Student: The target is ferritin from Gammaproteobacteria: MLKPEIATLLNKQVNAEYYASSVYLQLSAWCENAGLEGAALFFRGHSMEERTHMDKIFDYMSECSIPVKIGSIEEPPSEFDTLMDVIQAAYQHELKVTEMINHLAKTAFELQDYTTFNFIEWFIAEQHEEEVLFGKIISKAEMLGFNGQPGQQLHIMDNYLRFIKD

The starting minibinder is: DKSFDDLTAEEKRARFKEFAKRFSPINQAAKDDADRYYEEEIGPDGDFDFDEFFAKFLEFLRRRRAQ

Computed backbone of the complex, before any changes:
């Protein structure tokens, strides 16, 4: 039987992954309105990927006989000036999720819940890959001297996002 | 059944060593990386900060597990 603190943190995490999906969906919507089809596809796909992260936690909690409680979802940030601001917002959001995952892993260890620690290891690796992905995107923007302004570099970034693989 | 926060630094280290007995090779490699970092930066007689050690362990673990 899981300790109450672990059950609480898992439920917080499942809601955080659901919120992350809505964050990416909102970023996709912004890109659509800005005419950035490649970026919109990228963020729309990432929104669906975050839903699979939620599902993994949902399934683990169900296997542990812990009732999942889905809470209200806050409105994700929706106002941005440029695609560069959108990319930075995505990166900062991933850093917050990493902090939550690391806290859950540490708590599982401290409470000697090694089964939960083993489950969370997948997310530890996934967060590394997410941070690397956005690091690559930011590095590409820096290499191009891209600052978010309309023009050839914006088109290149939009096309880059359309075809980048995770 | 002490709260983990109530453990001394040495007790926390001992608890982690017990956990590590069940490590996979990848987890063991990450532990070795973290032990090496701690020995090089703090030394064997320095103050043990478990939170810093565990953060380093996770940092090395995420890299090894992702690749």
């Amino acid at each position: 039987m899981l300790k109450p603190e672990i059950a609480t943190l898992l439920n917080k995490q499942v809601n955080a992954e659901y919120y992350a999906s809505s964050v990416y969906l909102q970023l996709s919507a912004w890109c659509e309105n800005a005419g950035l089809e490649g970026a919109a596809l990228f963020f729309r796909g990432h929104s669906m990927e975050e839903r699979t992260h939620m599902d993994k936690i949902f399934d683990y909690m169900s296997e542990c006989s812990i009732p999942v409680k889905i809470g209200s979802i806050e409105e994700p940030p929706s106002e941005f000036d440029t695609l560069m601001d959108v990319i930075q917002a995505a990166y900062q959001h991933e850093l917050k999720v990493t902090e939550m995952i690391n806290h859950l892993a540490k708590t599982a260890f401290e409470l000697q819940d090694y089964t939960t620690f083993n489950f969370i290891e997948w997310f530890i690796a996934e967060q590394h890959e997410e941070e690397v992905l956005f690091g690559k995107i930011i590095s590409k923007a820096e290499m191009l001297g891209f600052n978010g302004q309309p023009g050839q570099q914006l088109h290149i970034m939009d096309n880059y996002l359309r075809f980048i693989k995770d | 059944d002490k709260s983990f926060d109530d453990l001394t630094a040495e007790e926390k280290r001992a608890r982690f060593k017990e956990f590590a007995k069940r490590f996979s090779p990848i987890n063991q490699a990450a532990k070795d990386d973290a032990d090496r970092y701690y020995e090089e930066e703090i030394g064997p007689d320095g103050d043990f900060d478990f939170d810093e050690f565990f953060a380093k362990f996770l940092e090395f673990l995420r890299r090894r597990r992702a690749q």

Tutor: Every structure and outcome here is a computed prediction, not a laboratory measurement.

Student: Would the binder variant F57V bind more weakly than the starting design, or more strongly?

Tutor: More weakly, most likely. F57, in the binder's third helix, only grazes target F117, yet with valine the binder cannot be placed confidently. The ring may support the binder's own packing.

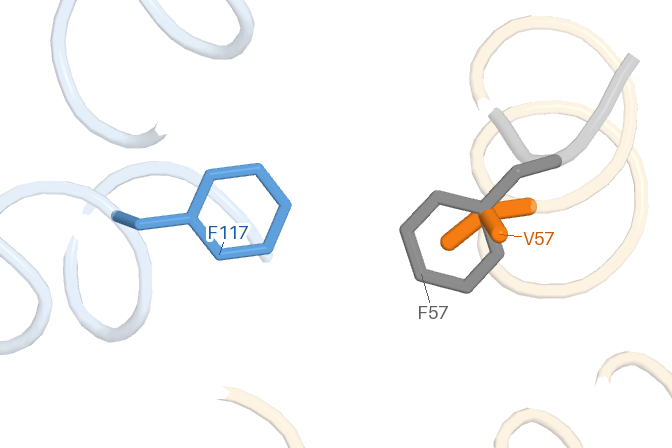
F57V beside target F117, with the old side chain gray, the new one orange and target residues blue. In every panel, a dashed line is a polar contact in that particular model; a bond that most other predictions lack is treated as absent in the text.

Student: Does R15S+F19L make the association less stable?

Tutor: Yes, it is predicted to be far less stable. In the binder's first helix, R15 rests against target Q112, and F19 against target F109, Y114 and F117. The variant has no reliable binding position. Leucine may fill that aromatic patch poorly, but either mutation could be responsible.

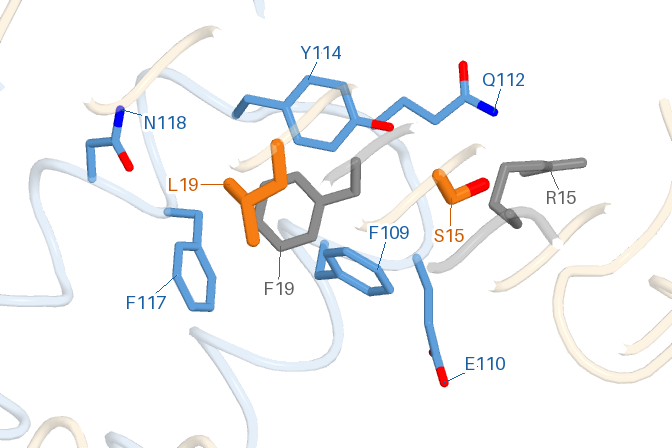
R15S+F19L with target F109, Q112, Y114 and F117.

Student: Rank F19Y+D51L against the starting design: which binds more strongly?

Tutor: The starting design, by a wide predicted margin. Tyrosine adds a hydroxyl at the aromatic patch. Leucine removes the third helix's salt bridge to target K106, along with a like charge near target E110. No dependable complex emerges, and the two effects cannot be separated.

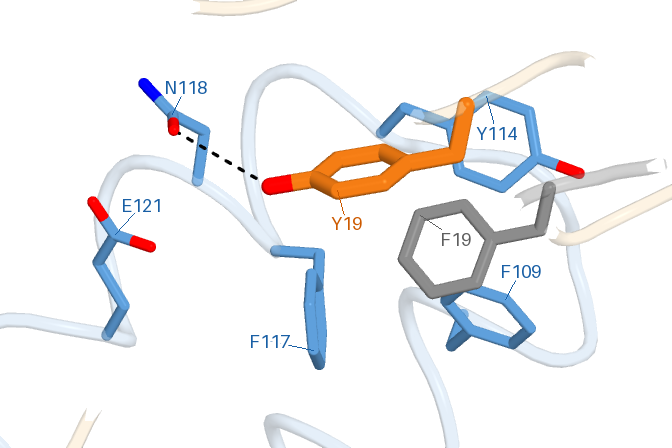
F19Y with target F109, Y114 and F117.

Student: Would the F16Y variant bind less well?

Tutor: Yes, less well in the prediction. F16, in the binder's first helix, lies against target F109, and with tyrosine the binder's placement becomes uncertain. A hydroxyl may be costly to bury there.

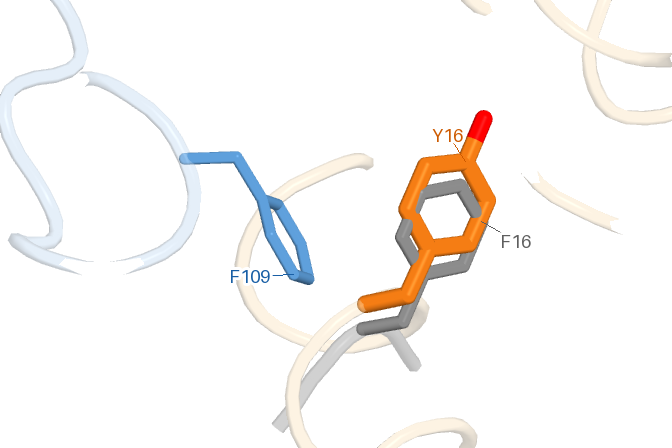
F16Y beside target F109.

Student: Summarise the binding consequence of F16L+D51S.

Tutor: Greatly reduced predicted binding. The binder gives up both a ring against target F109 and the salt bridge to target K106, and finds no convincing fit. Either loss could matter. The starting design remains the current lead.

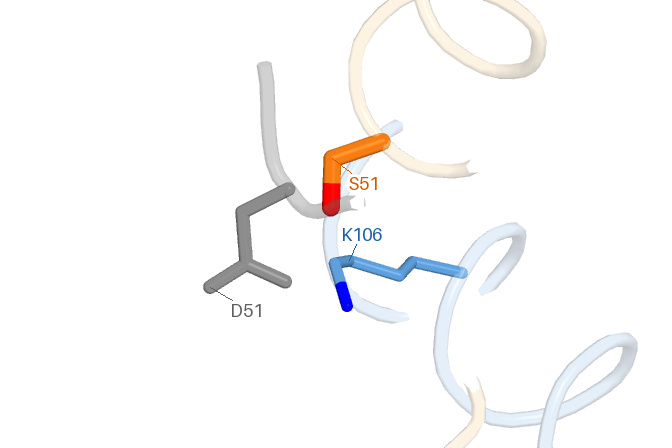
D51S beside target K106.

Student: Would F23Q+N27V bind more weakly than the current lead, or more strongly?

Tutor: Much more strongly, by prediction, so it becomes the current lead. Binder loop residue F23 has no stable target contact, whereas glutamine brushes target N118. In the second helix, valine trades N27's hydrogen bond to target E121 for a light touch.

Elsewhere, binder F57 settles against target F117 as binder L58 leaves it, and binder R65 reaches target A125. This repacking may explain the gain, though neither mutation can be credited alone.

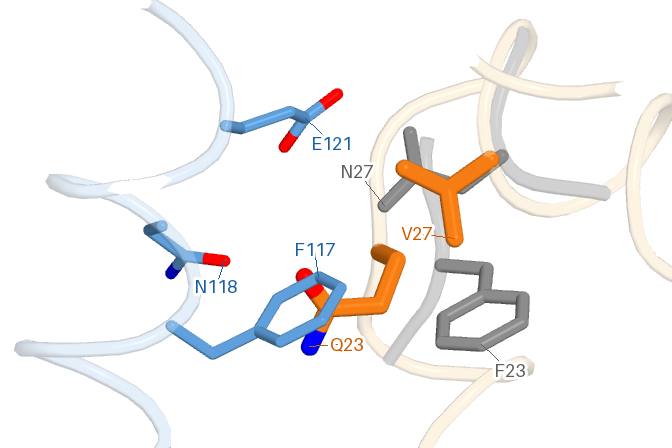
F23Q+N27V with target F117, N118 and E121.

Student: Does R62Q make the association less stable?

Tutor: Yes, modelled stability falls. R62, in the binder's third helix, lies against target I124 and H128, hydrogen-bonds to that histidine and forms a salt bridge with target E131. Glutamine keeps the packing but exchanges those polar links for a hydrogen bond to target N102. That apparently fails to compensate, even with binder L58 back on target F117.

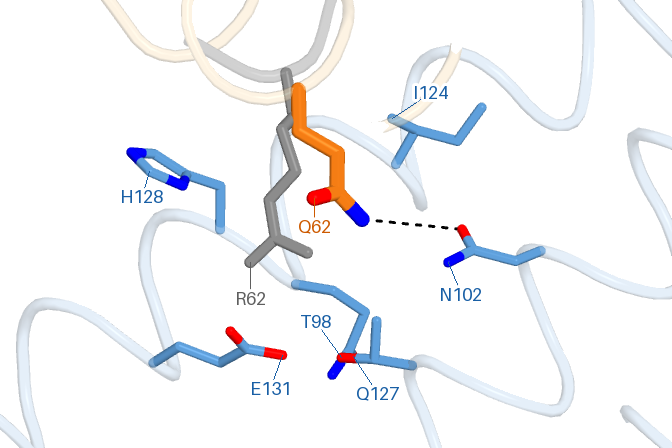
R62Q with target N102, I124, H128 and E131.

Student: Which binds more strongly, F4H or the current lead?

Tutor: The current lead is predicted to. Binder loop residue F4 contacts target F109 and E110, while histidine keeps only E110. Losing the aromatic contact seems to outweigh binder D5 moving away from the like-charged target E110.

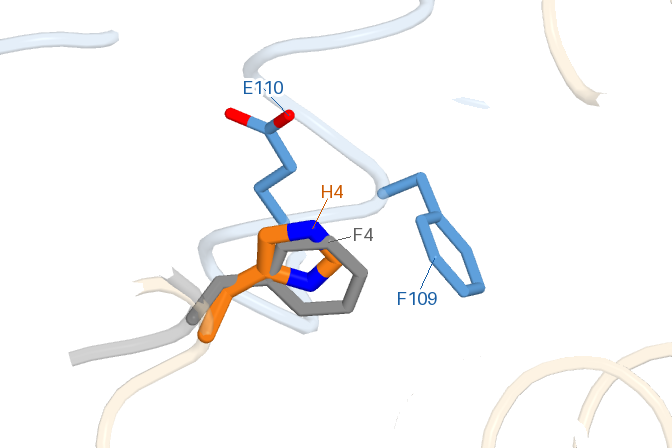
F4H with target F109 and E110.

Student: Would R22H+Q28R bind less well?

Tutor: No, it is expected to bind about as well. These positions, in the binder's first and second helices, make no lasting target contact before or after. Neither mutation is kept.

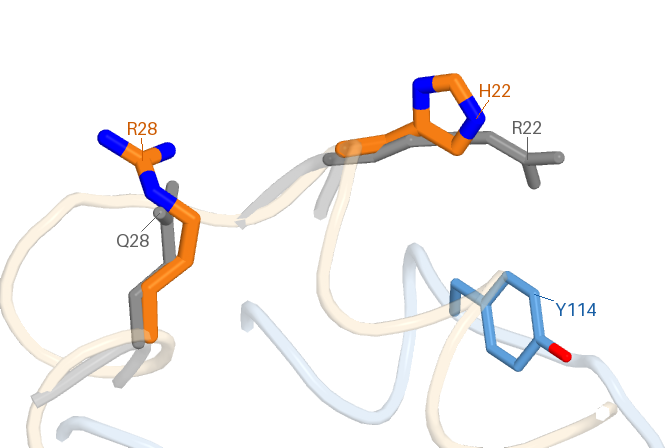
R22H+Q28R with target Y114.

Student: What is the binding consequence of R62Y?

Tutor: Sharply reduced predicted binding. Tyrosine contacts target N102, I124 and H128 and hydrogen-bonds to N102, but loses arginine's hydrogen bond to H128 and salt bridge to target E131. Glutamine loses the same links, suggesting that packing cannot replace them.

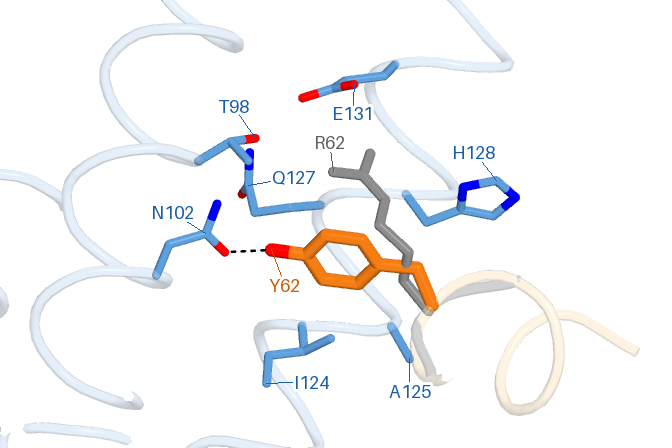
R62Y with target N102, I124, H128 and E131.

Student: Would F54W+R63Q bind more weakly or more strongly?

Tutor: More weakly, the prediction suggests. Both sit in the binder's third helix. Tryptophan retains target K106 and F109 but swaps target A105 for F117, while position 63 skims target H128 either way. The larger ring may fit less well, though the lost positive charge could also matter.

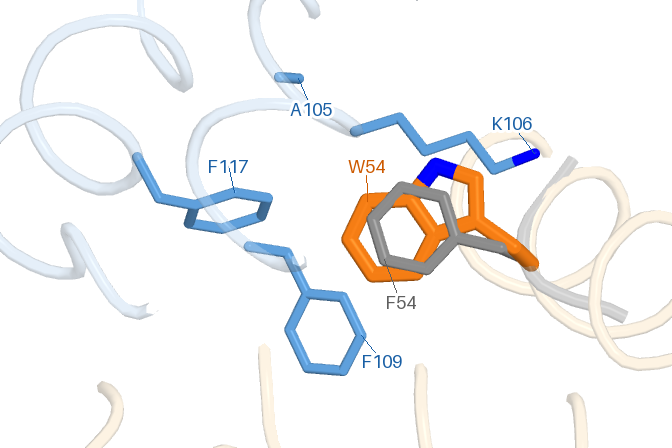
F54W with target A105, K106, F109 and F117.

Student: Does F57L make the association less stable?

Tutor: Yes, computed stability drops steeply. In the current lead, F57 presses against target F117, and leucine leaves the binder without a trustworthy placement. With valine also unfavorable, the position seems to need an aromatic ring's size or shape, beyond simple hydrophobicity.

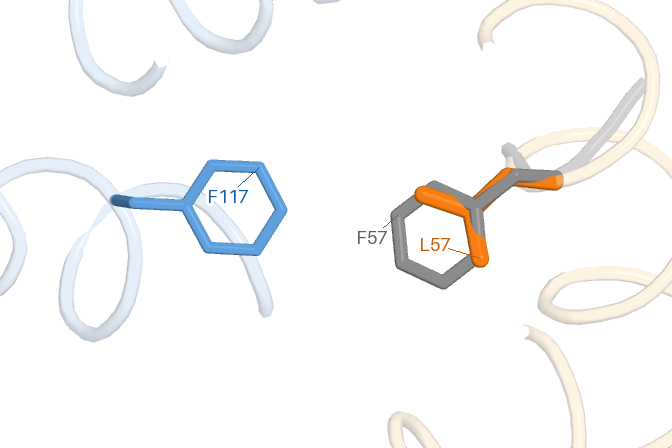
F57L beside target F117.

Student: Rank R65L against the current lead: which binds more strongly?

Tutor: The variant is predicted to be stronger and becomes the current lead. R65, in the binder's third helix, forms a salt bridge with target E121 and touches target A125. Leucine instead nestles against target E121, I124 and A125, while binder Q23 gains a hydrogen bond to target N118. Together, these may be worth more than a salt bridge that competes with water.

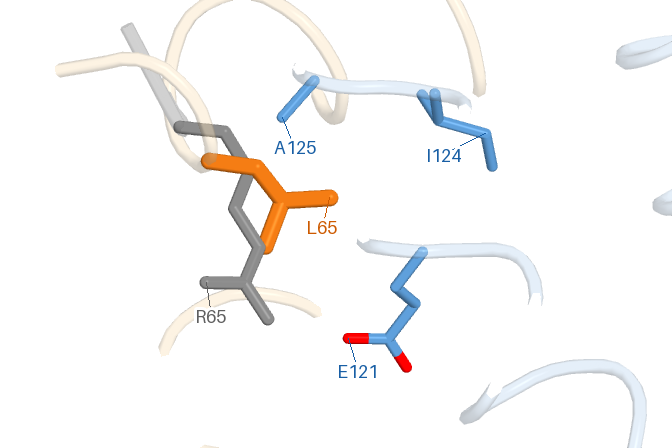
R65L with target E121, I124 and A125.

Student: Would K21E bind less well?

Tutor: No, about as well in the prediction, and it is not kept. Neither side chain at this first-helix position steadily contacts the target. Binder A66 loses touch with target E129 at no evident cost.

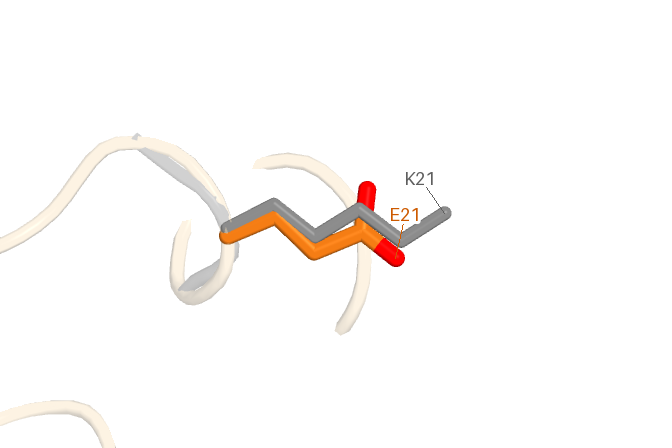
Close-up of K21E on the binder.

Student: Summarise the binding consequence of K2P+K31L.

Tutor: Reduced predicted binding. Neither the binder's loop position 2 nor its second-helix position 31 engages the target, before or after. However, binder Q23 loses its hydrogen bond to target N118, and binder R63 and A66 lose packing against target H128 and E129, respectively. The effect looks indirect, and the contacts do not reveal how it arises.

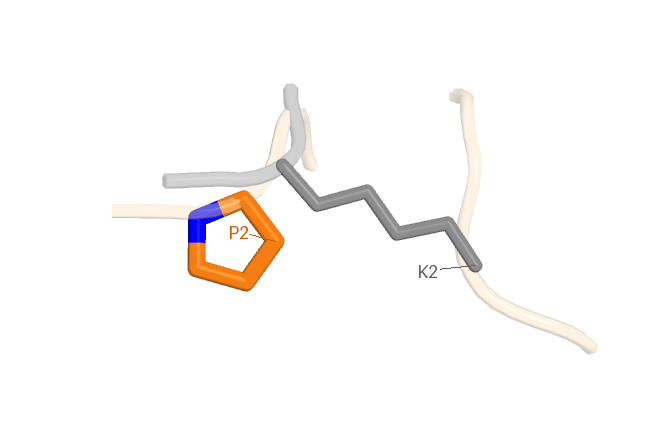
Close-up of K2P on the binder.

Student: Would S3P bind more weakly or more strongly?

Tutor: Probably neither; predicted binding is roughly equal. This binder loop position has no consistent target contact as serine or proline, and the current lead stays.

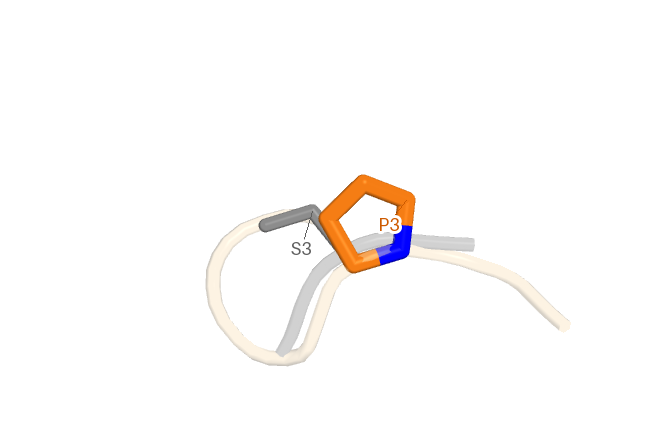
Close-up of S3P on the binder.

Student: Which design is best overall?

Tutor: F23Q+N27V+R65L, with a confidently modelled interface and far better predicted binding than the start: DKSFDDLTAEEKRARFKEFAKRQSPIVQAAKDDADRYYEEEIGPDGDFDFDEFFAKFLEFLRRRLAQ

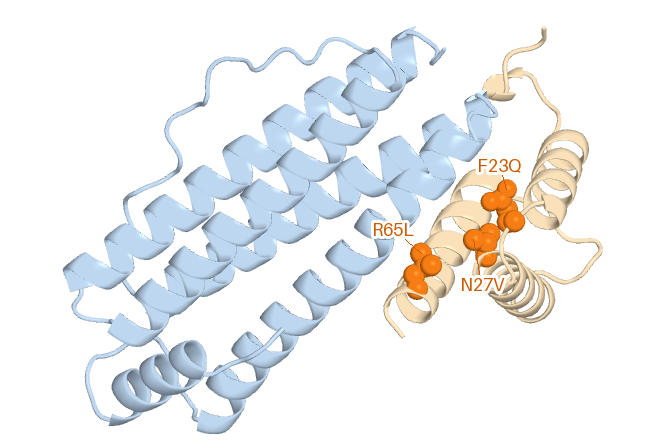
The whole final complex, with the target pale blue, the binder pale orange and the side chains changed by F23Q+N27V+R65L as orange spheres.

Student: What does this target want from a binder?

Tutor: The predictions favor phenylalanines around the target's aromatic patch. Binder F4, F16, F19, F50 and F54 surround target F109, while binder F19, F57 and the aliphatic L61 cover target F117.

Further along, they favor arginine at binder position 62, reaching target H128 and E131, and leucine at 65, against target E121, I124 and A125. Binder Q23 and V27 are favored as a pair, with the glutamine hydrogen-bonding to target N118. Binder D51 pairs with target K106, although no variant isolates its value.

They argue against shrinking binder F57, making the rings at 4 or 16 more polar, and trading R62 for a neutral residue. Changes at binder 19 and 54 also look risky, though that evidence comes from paired mutations. Positions without target contacts often tolerate change, but K2P+K31L suggests that even these can disturb the interface.